A phenylalanine on a helix is the landmark of this site. It gives a binder a flat, greasy, aromatic surface, while a glutamate on a neighbouring loop and an asparagine on the helix bring charge and polarity close by. The protein is an ester cyclase from Halobacteria, and the sequence shown may be only one domain of it. The binder is a nanobody, a single antibody domain that reaches its target mostly through three loops, CDR1 to CDR3. Every structure here is modelled and every verdict on binding comes from a computed estimate of the interface; nothing is measured in a lab.

Target: MATEFEVTNKEVTQRIWDLIEDNDLDGLDEVLAEDVALRLPGQPEIRGIDGYKEYIRTYREAFPDTEIEVHDMFSDDDVVVTHFTWRATHEGEIEGIEATGNVVESPGMTLNRFENGKAVEDFNYWDNLDFFQQLGVMEPPTD

Starting binder: DVQLVESGGGLVQPGGSLRLSCAASESIEDIKIMAWYRQGPGEQRELVAVIQDWEFGDYADSVKGRFTISRDNAKNMVYLLMSNLRPEDTAVYYCNRVAPNPWGQGTQVTVSS

Here is the predicted structure of the unmutated complex.
Amino acid sequence: MATEFEVTNKEVTQRIWDLIEDNDLDGLDEVLAEDVALRLPGQPEIRGIDGYKEYIRTYREAFPDTEIEVHDMFSDDDVVVTHFTWRATHEGEIEGIEATGNVVESPGMTLNRFENGKAVEDFNYWDNLDFFQQLGVMEPPTD
Amino acid sequence: DVQLVESGGGLVQPGGSLRLSCAASESIEDIKIMAWYRQGPGEQRELVAVIQDWEFGDYADSVKGRFTISRDNAKNMVYLLMSNLRPEDTAVYYCNRVAPNPWGQGTQVTVSS
Repeated sequence: MATEFEVTNKEVTQRIWDLIEDNDLDGLDEVLAEDVALRLPGQPEIRGIDGYKEYIRTYREAFPDTEIEVHDMFSDDDVVVTHFTWRATHEGEIEGIEATGNVVESPGMTLNRFENGKAVEDFNYWDNLDFFQQLGVMEPPTD
Repeated sequence: DVQLVESGGGLVQPGGSLRLSCAASESIEDIKIMAWYRQGPGEQRELVAVIQDWEFGDYADSVKGRFTISRDNAKNMVYLLMSNLRPEDTAVYYCNRVAPNPWGQGTQVTVSS
């Protein structure tokens, strides 16, 4: 039984986004390399699938209604770039900030590099300062 | 609540440099995110820089490449190194955490020829 078609890197990338939005951490085993590198604004690189899952778990606990809208996805060779918007309500502690109840909406870009049908790199770019401003803790207190 | 005391402001010519300091009244070791804000005349206070980790800061577009935030948890200090200052950087600068907390008095930076 030969394979009759290939799952493209773009299809795998979309599955990664779907798994994150569904909070299906076990499903990530099929699409992420064991030694995947995760880069995020303002933080050291997280190395390995367990660290990747811990990051997702922590954010999904603080933002349980997370929605991810993929606007554009482009591939070339072993790379896929996604332009997305992440939207959620801040309902739990994250980054030392207690739940504010504010809705946040962060556009961003992600570069995924693939080896053997699995992502080995997940490099993320967004306006981290804007994210903190939207949490609503940036306004000066008058009292 | 953490009391914060800002210092290091002053009058400087365009293109000059200043280093701001922020002393915290208690340990900031467990405070994940520290920040610098500024408020210009007649303006709202705005976020200028944040730091989550020793090596990484995030900056407003207007100051990126010119300002550097750093923190020293052992000394309970946060710093803002400002270089290539411009008249639009004139403001009172405040240090705080990225969570509800009383503001300090700030430190005035004036960039004028």

Numbering simply counts along each chain, so it won't match the usual antibody schemes. The landmark is the target's Phe132. In the starting model, the binder's Ile33 (CDR1), Val50 and Gln52 (CDR2) and Val98 (CDR3) all pack on it. Binder Lys32 lies against target Glu95, binder Asp58 hydrogen-bonds to target Asn128, and binder Phe56 covers target Gly42, Gln43 and Pro44. Each round edits the incumbent, the best design so far, and an edit is kept only if the variant is predicted to beat it.

Q: Is p.Gln52Tyr harmful or helpful to the complex with the target?

A: Harmful, by a wide margin, according to the prediction. The incumbent stays. Gln52 sits in CDR2 and packs on the target's Phe132. With tyrosine there, the model no longer settles on a trustworthy arrangement, so there are no new contacts to read. Tyrosine is much bulkier than glutamine, and a plausible reading is that it doesn't fit in this spot.

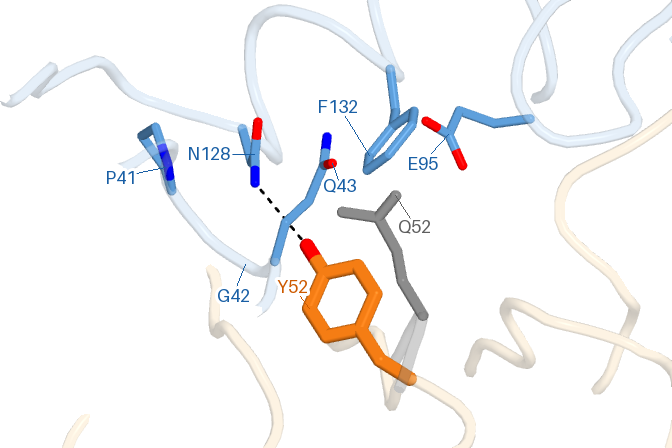
Close-up of p.Gln52Tyr, with the old side chain in gray, the new one in orange and target residues Gln43, Glu95, Asn128 and Phe132 among those in blue. Here and below, any dashes link polar atoms that lie close in one sampled model; the text goes by what most predictions agree on, which may be fewer bonds.

Q: Can I order p.Asp58Met plus p.Pro100Asp without worrying about losing binding?

A: No, predicted binding drops sharply, and neither edit is kept. Asp58, in CDR2, hydrogen-bonds to target Asn128; Pro100, in CDR3, only grazes target Val137. The variant's predicted pose is too uncertain to show what replaces them. Methionine can't offer the polar partner that aspartate does, which may contribute, but the two edits arrive together and the blame can't be divided.

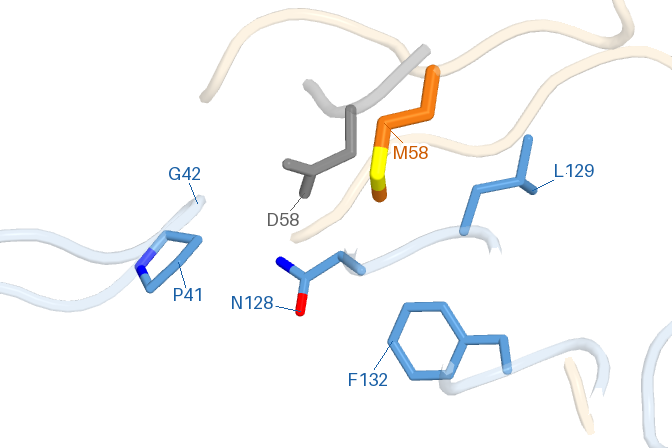
Close-up of p.Asp58Met near target residues Pro41, Gly42, Asn128, Leu129 and Phe132.

Q: Evaluate the effect of p.Ile33Ala with p.Val98Ile on the affinity of the binder for the target.

A: Predicted affinity decreases, clearly though not drastically, so the incumbent is unchanged. Ile33 in CDR1 packs on target Glu95 and Phe132, and Val98 in CDR3 packs on target Phe132 and Val137. The new model gives no reliable contacts for either position. Alanine does offer less greasy surface than isoleucine, but this round can't say which edit matters.

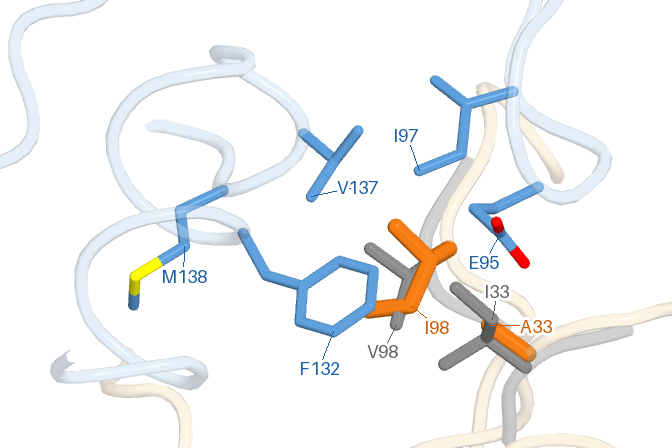
Close-up of p.Val98Ile and p.Ile33Ala beside target residues Glu95, Ile97, Phe132, Val137 and Met138.

Q: Kindly let me know what you would expect p.Asp53Pro and p.Ala99Val, made together, to do to the strength of binding, if anything.

A: Probably weaken it a lot, the prediction says; both edits are dropped. Asp53 in CDR2 packs on target Pro44, while Ala99 in CDR3 has only slight contact with target Val137. The modelled interface becomes unreliable. Proline stiffens a backbone, so it could disturb the CDR2 loop, but the valine edit is never separated from it here.

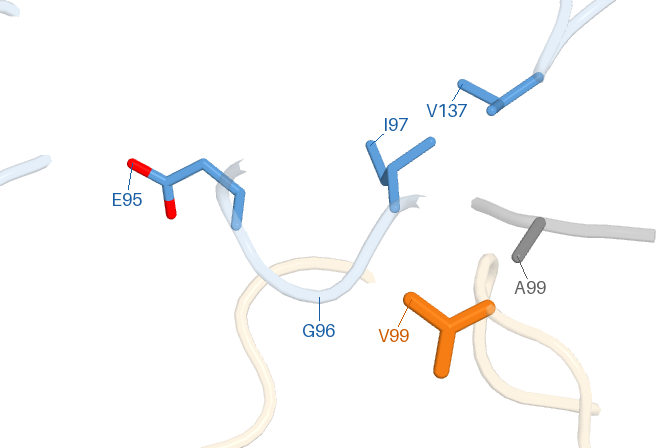
Close-up of p.Ala99Val near target residues Glu95, Gly96, Ile97 and Val137.

Q: Compare the variant carrying p.Asp58Ser and p.Val98Ile with the incumbent: which binds the target more tightly?

A: The variant, by prediction, and it becomes the new incumbent with both edits. Ser58 keeps the hydrogen bond and the packing on target Asn128 that Asp58 had. Ile98 now packs on target Ile97 instead of Phe132 and Val137, and binder Gln52 gains a hydrogen bond to Asn128. Serine is small but still polar, which fits the contact it preserves. How much each edit contributes stays open.

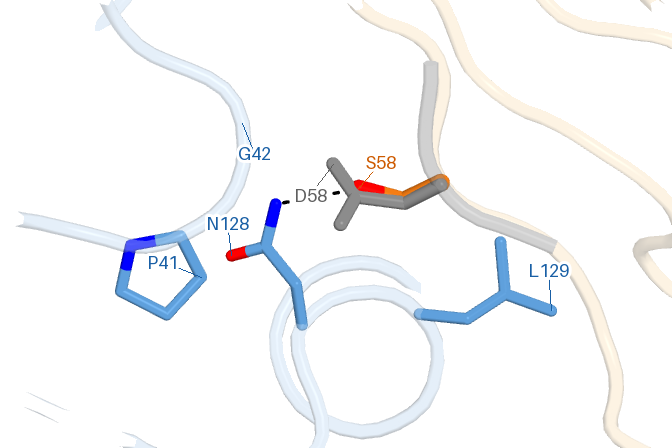
Close-up of p.Asp58Ser near target residues Pro41, Gly42, Asn128 and Leu129.

Q: With respect to the target, does the p.Gln52Met variant of the binder bind more tightly than the incumbent?

A: No; predicted binding is weaker, and Gln52 stays. Met52 packs on target Gln43, giving up glutamine's hydrogen bond to Asn128 and its packing on Phe132. Around it, Ser58 loses its own bond to Asn128 and Phe56 lets go of Gln43 and Pro44. Lys32 gains a hydrogen bond to Gln43 and Ser58 packs on Leu129, apparently too little to compensate. The likely reason is that methionine lacks glutamine's polar group.

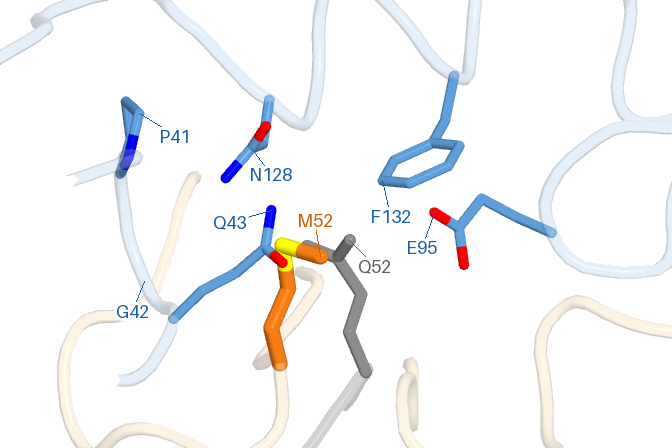
Close-up of p.Gln52Met among target residues Pro41, Gly42, Gln43, Glu95, Asn128 and Phe132.

Q: Is p.Ile31Leu harmful or helpful to the complex with the target?

A: Helpful, by prediction, and Leu31 joins the incumbent. Residue 31 is in CDR1, yet neither the isoleucine nor the leucine makes a lasting contact with the target. The two side chains are equally greasy and the same size, differing only in shape. The contacts don't explain the gain; any effect would have to be indirect.

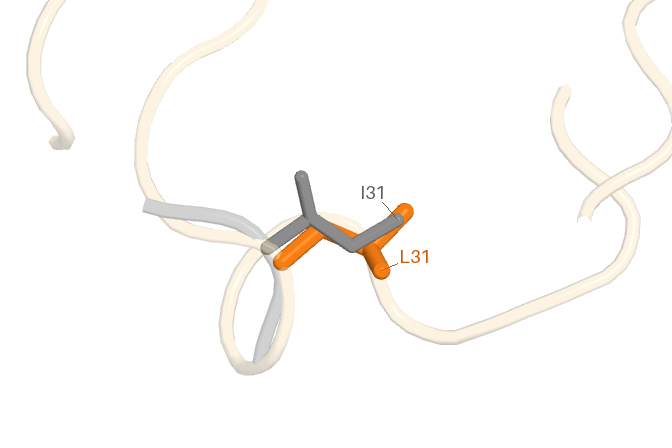
Close-up of p.Ile31Leu, with no target residue near enough to be drawn.

Q: Can I order p.Gln52Met, now on the updated incumbent, without worrying about losing binding?

A: No, binding is predicted to fall heavily, and the incumbent keeps Gln52. Met52 again trades the hydrogen bond to target Asn128 and the packing on Phe132 for packing on Gln43. Ser58 moves its hydrogen bonding from Asn128 to Asp127 and the backbone of Leu129, and Asp53 forms a backbone-to-backbone hydrogen bond with Gly42. Even with these new polar contacts, the exchange looks poor, in line with the loss of glutamine's polar group.

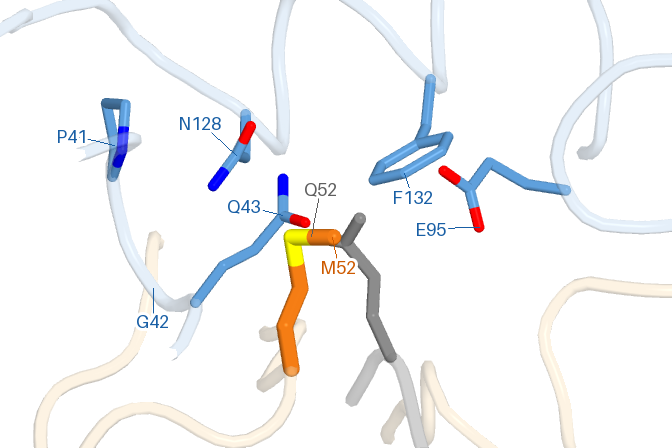
Close-up of p.Gln52Met on the updated design, with target residues Gln43, Glu95, Asn128 and Phe132 among those drawn.

Q: Evaluate the effect of p.Ile33Ala, this time alone, on the affinity of the binder for the target.

A: Predicted affinity increases, and Ala33 is carried forward. Ile33 packs on target Glu95, Ile97 and Phe132; Ala33 gives that up and makes a backbone-to-backbone hydrogen bond with Glu95. Nearby, Lys32 adds packing on Gly96, Gln52 on Glu95, and Ile98 on Phe132. Perhaps the smaller side chain lets its neighbours come closer. The same edit sat in a losing pair earlier, but the incumbent now also has Leu31 and Ser58, so its value seems to depend on its surroundings.

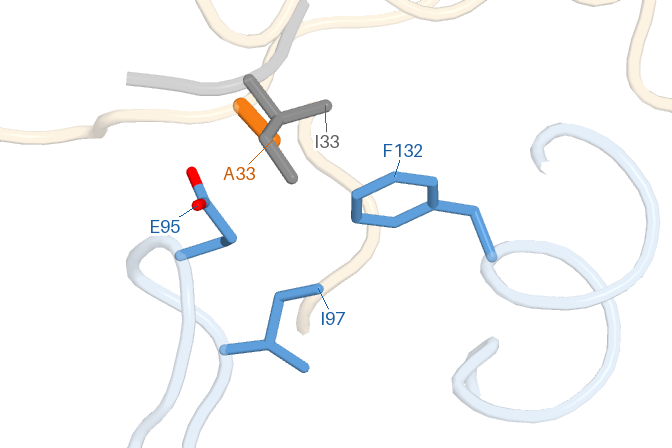
Close-up of p.Ile33Ala beside target residues Glu95, Ile97 and Phe132.

Q: Kindly let me know what you would expect p.Pro100Tyr to do to the strength of binding, if anything.

A: Probably weaken it severely, so Pro100 stays. This CDR3 proline packs on target Val137, and with tyrosine the model can't place the interface with any assurance. Tyrosine is larger and lacks proline's rigid ring, so a poor fit is a reasonable guess. This edit is made alone, so the predicted loss belongs to it.

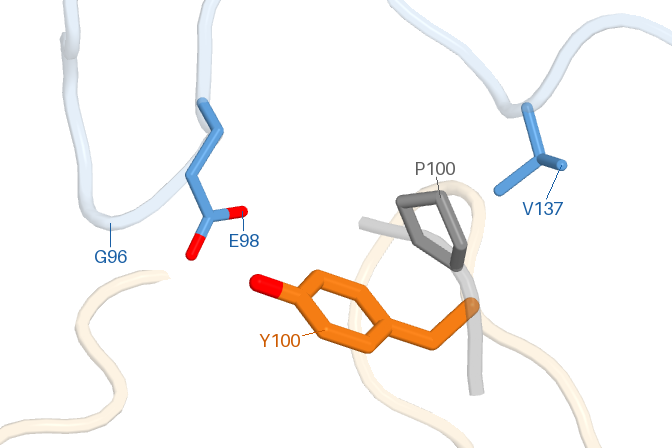
Close-up of p.Pro100Tyr laid onto the earlier design's pose, with target residues Gly96, Glu98 and Val137.

Q: Compare the variant carrying p.Lys32Gly and p.Gln52Met with the incumbent: which binds the target more tightly?

A: The incumbent does, by a large predicted margin. Its Lys32 packs on target Glu95 and Gly96, and its Gln52 hydrogen-bonds to Glu95 and Asn128 while packing on Glu95 and Phe132. No dependable pose emerges for the variant. Glycine removes a positive charge beside a negative glutamate, a plausible cost, but methionine at 52 has already done poorly alone, so the glycine's share is unclear.

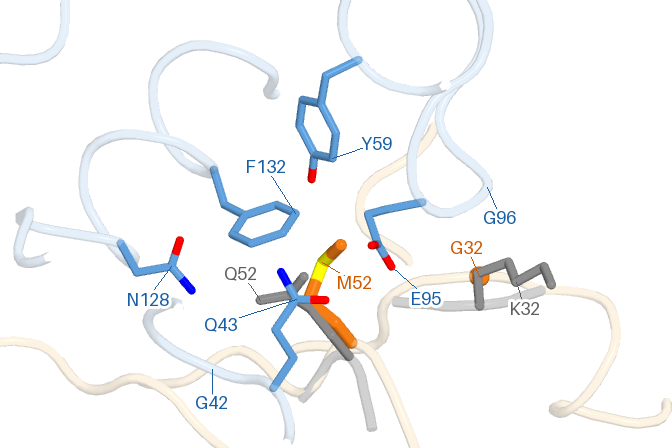
Close-up of p.Gln52Met and p.Lys32Gly laid onto the earlier design's pose, with target residues Tyr59, Glu95, Gly96, Asn128 and Phe132 among those drawn.

Q: With respect to the target, does the variant with p.Gln52Met alone bind more tightly than the incumbent that has Ala33?

A: No; binding is predicted to be much weaker, and Gln52 remains. In this incumbent, glutamine hydrogen-bonds to both Glu95 and Asn128 of the target and packs on Phe132. Methionine leaves the modelled complex without a convincing arrangement. It is greasy enough for Phe132, so the missing polar group is again the likeliest problem.

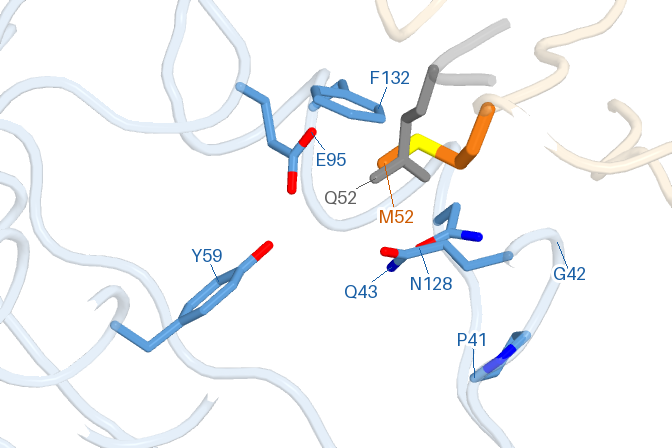
Close-up of p.Gln52Met on the design with Ala33, with target residues Tyr59, Glu95, Asn128 and Phe132 among those drawn.

Q: Is the pair p.Lys32Gly and p.Asp53Ala harmful or helpful to the complex with the target?

A: Harmful, and strongly so in the prediction; neither edit is kept. Gly32 has only faint contact with target Glu95 and Gly96, where Lys32 packs firmly. Ala53 loses the packing on target Pro44 and just brushes Glu95. Binder Trp54 moves onto Gln43 and Pro44, without rescuing the result. Both replacements are smaller and uncharged, which fits the thinner contacts, but the pair can't be split.

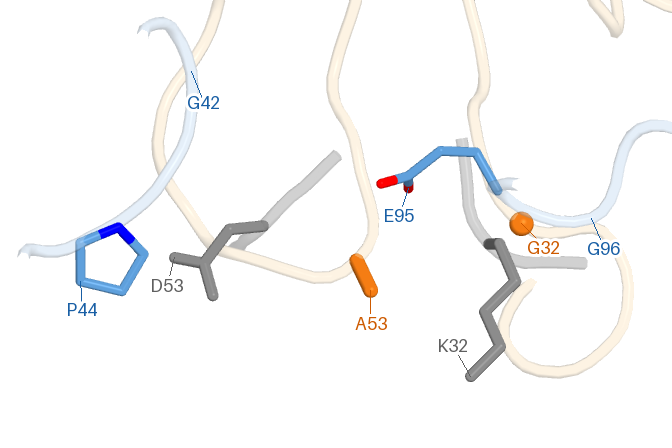
Close-up of p.Lys32Gly and p.Asp53Ala near target residues Gly42, Pro44, Glu95 and Gly96.

Q: Can I order p.Gln52Met with p.Asp53Arg without worrying about losing binding?

A: No, predicted binding drops steeply, and the incumbent holds. The pair puts at risk Gln52's polar contacts with target Glu95 and Asn128 and Asp53's packing on target Pro44, and the model finds no arrangement worth trusting. Arginine is much longer than aspartate and reverses its charge, but with Met52 present its own effect is hidden.

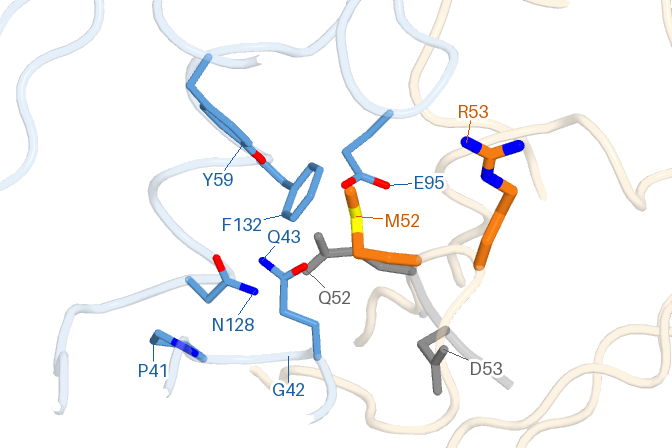
Close-up of p.Gln52Met and p.Asp53Arg laid onto the earlier design's pose, with target residues Gln43, Glu95, Asn128 and Phe132 among those drawn.

Q: Evaluate the effect of p.Phe56Gly on the affinity of the binder for the target.

A: Predicted affinity decreases greatly, so Phe56 stays. This CDR2 phenylalanine packs on target Gly42, Gln43 and Pro44. Glycine has no side chain to cover them, and the modelled interface loses its definition. The loss of a large aromatic surface is the simplest explanation, and no other edit clouds it.

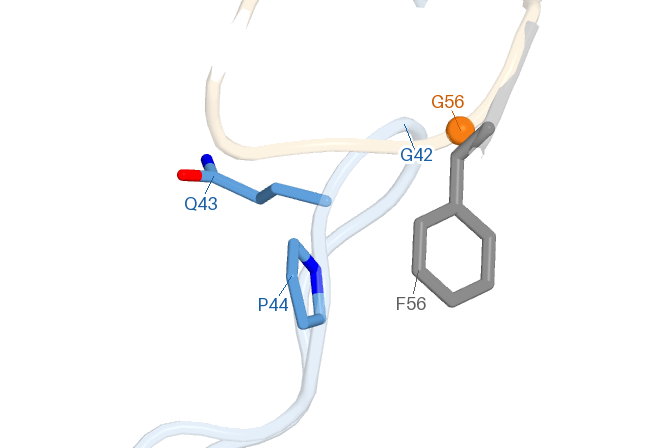
Close-up of p.Phe56Gly laid onto the earlier design's pose, with target residues Gly42, Gln43 and Pro44.

Q: Kindly let me know what you would expect p.Ala33Gly to do to the strength of binding, if anything.

A: Probably weaken it markedly, and Ala33 is retained. Its backbone hydrogen-bonds with the backbone of target Glu95. Glycine could in principle make the same bond, yet the predicted pose becomes doubtful. Glycine is more flexible, so CDR1 may hold its shape less well, though the contacts alone can't show that.

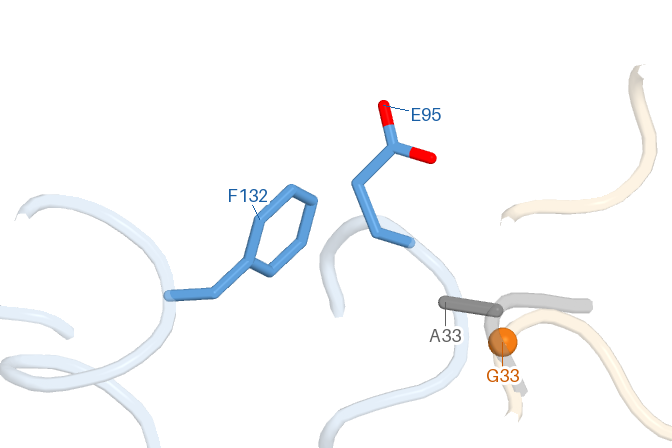
Close-up of p.Ala33Gly near target residues Glu95 and Phe132.

Q: Compare the p.Ser58Asn variant with the incumbent: which binds the target more tightly?

A: The incumbent does, with a large predicted gap, so Ser58 stays. It hydrogen-bonds to and packs on target Asn128. Asparagine is also polar, but the model offers no secure pose for it. Size alone is a weak explanation, since the similarly sized aspartate worked in the starting design. The contacts leave this one unexplained.

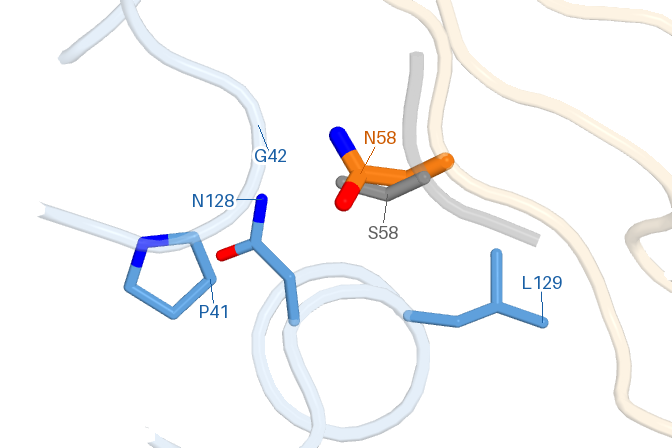
Close-up of p.Ser58Asn near target residues Pro41, Gly42, Asn128 and Leu129.

The overall best is therefore the design carrying p.Ile31Leu, p.Ile33Ala, p.Asp58Ser and p.Val98Ile. It is predicted to be far better than the start, though confidence in its modelled interface is only moderate.

Final binder: DVQLVESGGGLVQPGGSLRLSCAASESIEDLKAMAWYRQGPGEQRELVAVIQDWEFGSYADSVKGRFTISRDNAKNMVYLLMSNLRPEDTAVYYCNRIAPNPWGQGTQVTVSS

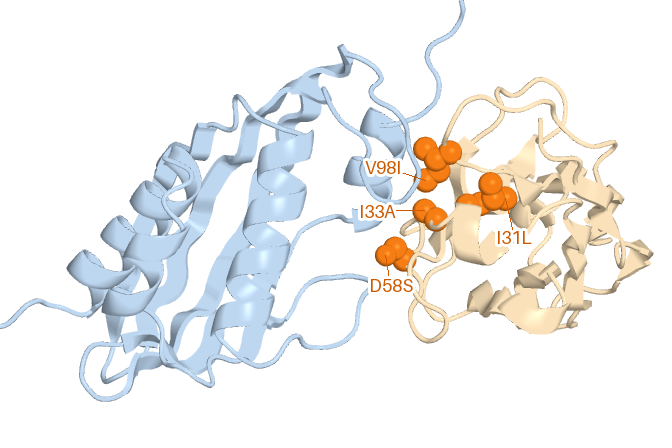
The whole final complex, with the target in pale blue, the binder in pale orange and the side chains that differ from the start as orange spheres.

What does this target want from a binder? At position 52, the predictions favor glutamine, which can pack on target Phe132 while hydrogen-bonding to Glu95 and Asn128; methionine loses every time and tyrosine fails too. At 56, they favor a large aromatic over Gly42, Gln43 and Pro44, and glycine is one to avoid. At 33, alanine is favored in the later design, but glycine isn't, and the benefit of alanine seems to depend on context.

Position 58 favors serine facing Asn128, though its gain arrives alongside Ile98; asparagine does badly, so being polar isn't enough. Proline at 100 looks worth keeping against Val137, since tyrosine alone is costly. Lys32 beside Glu95 and Asp53 against Pro44 also look worth keeping, with more doubt, because they are only ever changed in pairs. In the final model, unedited Arg97 forms a salt bridge with target Glu98, so a positive charge there makes sense. Leu31 is a reminder that a predicted gain can come without any direct contact to explain it.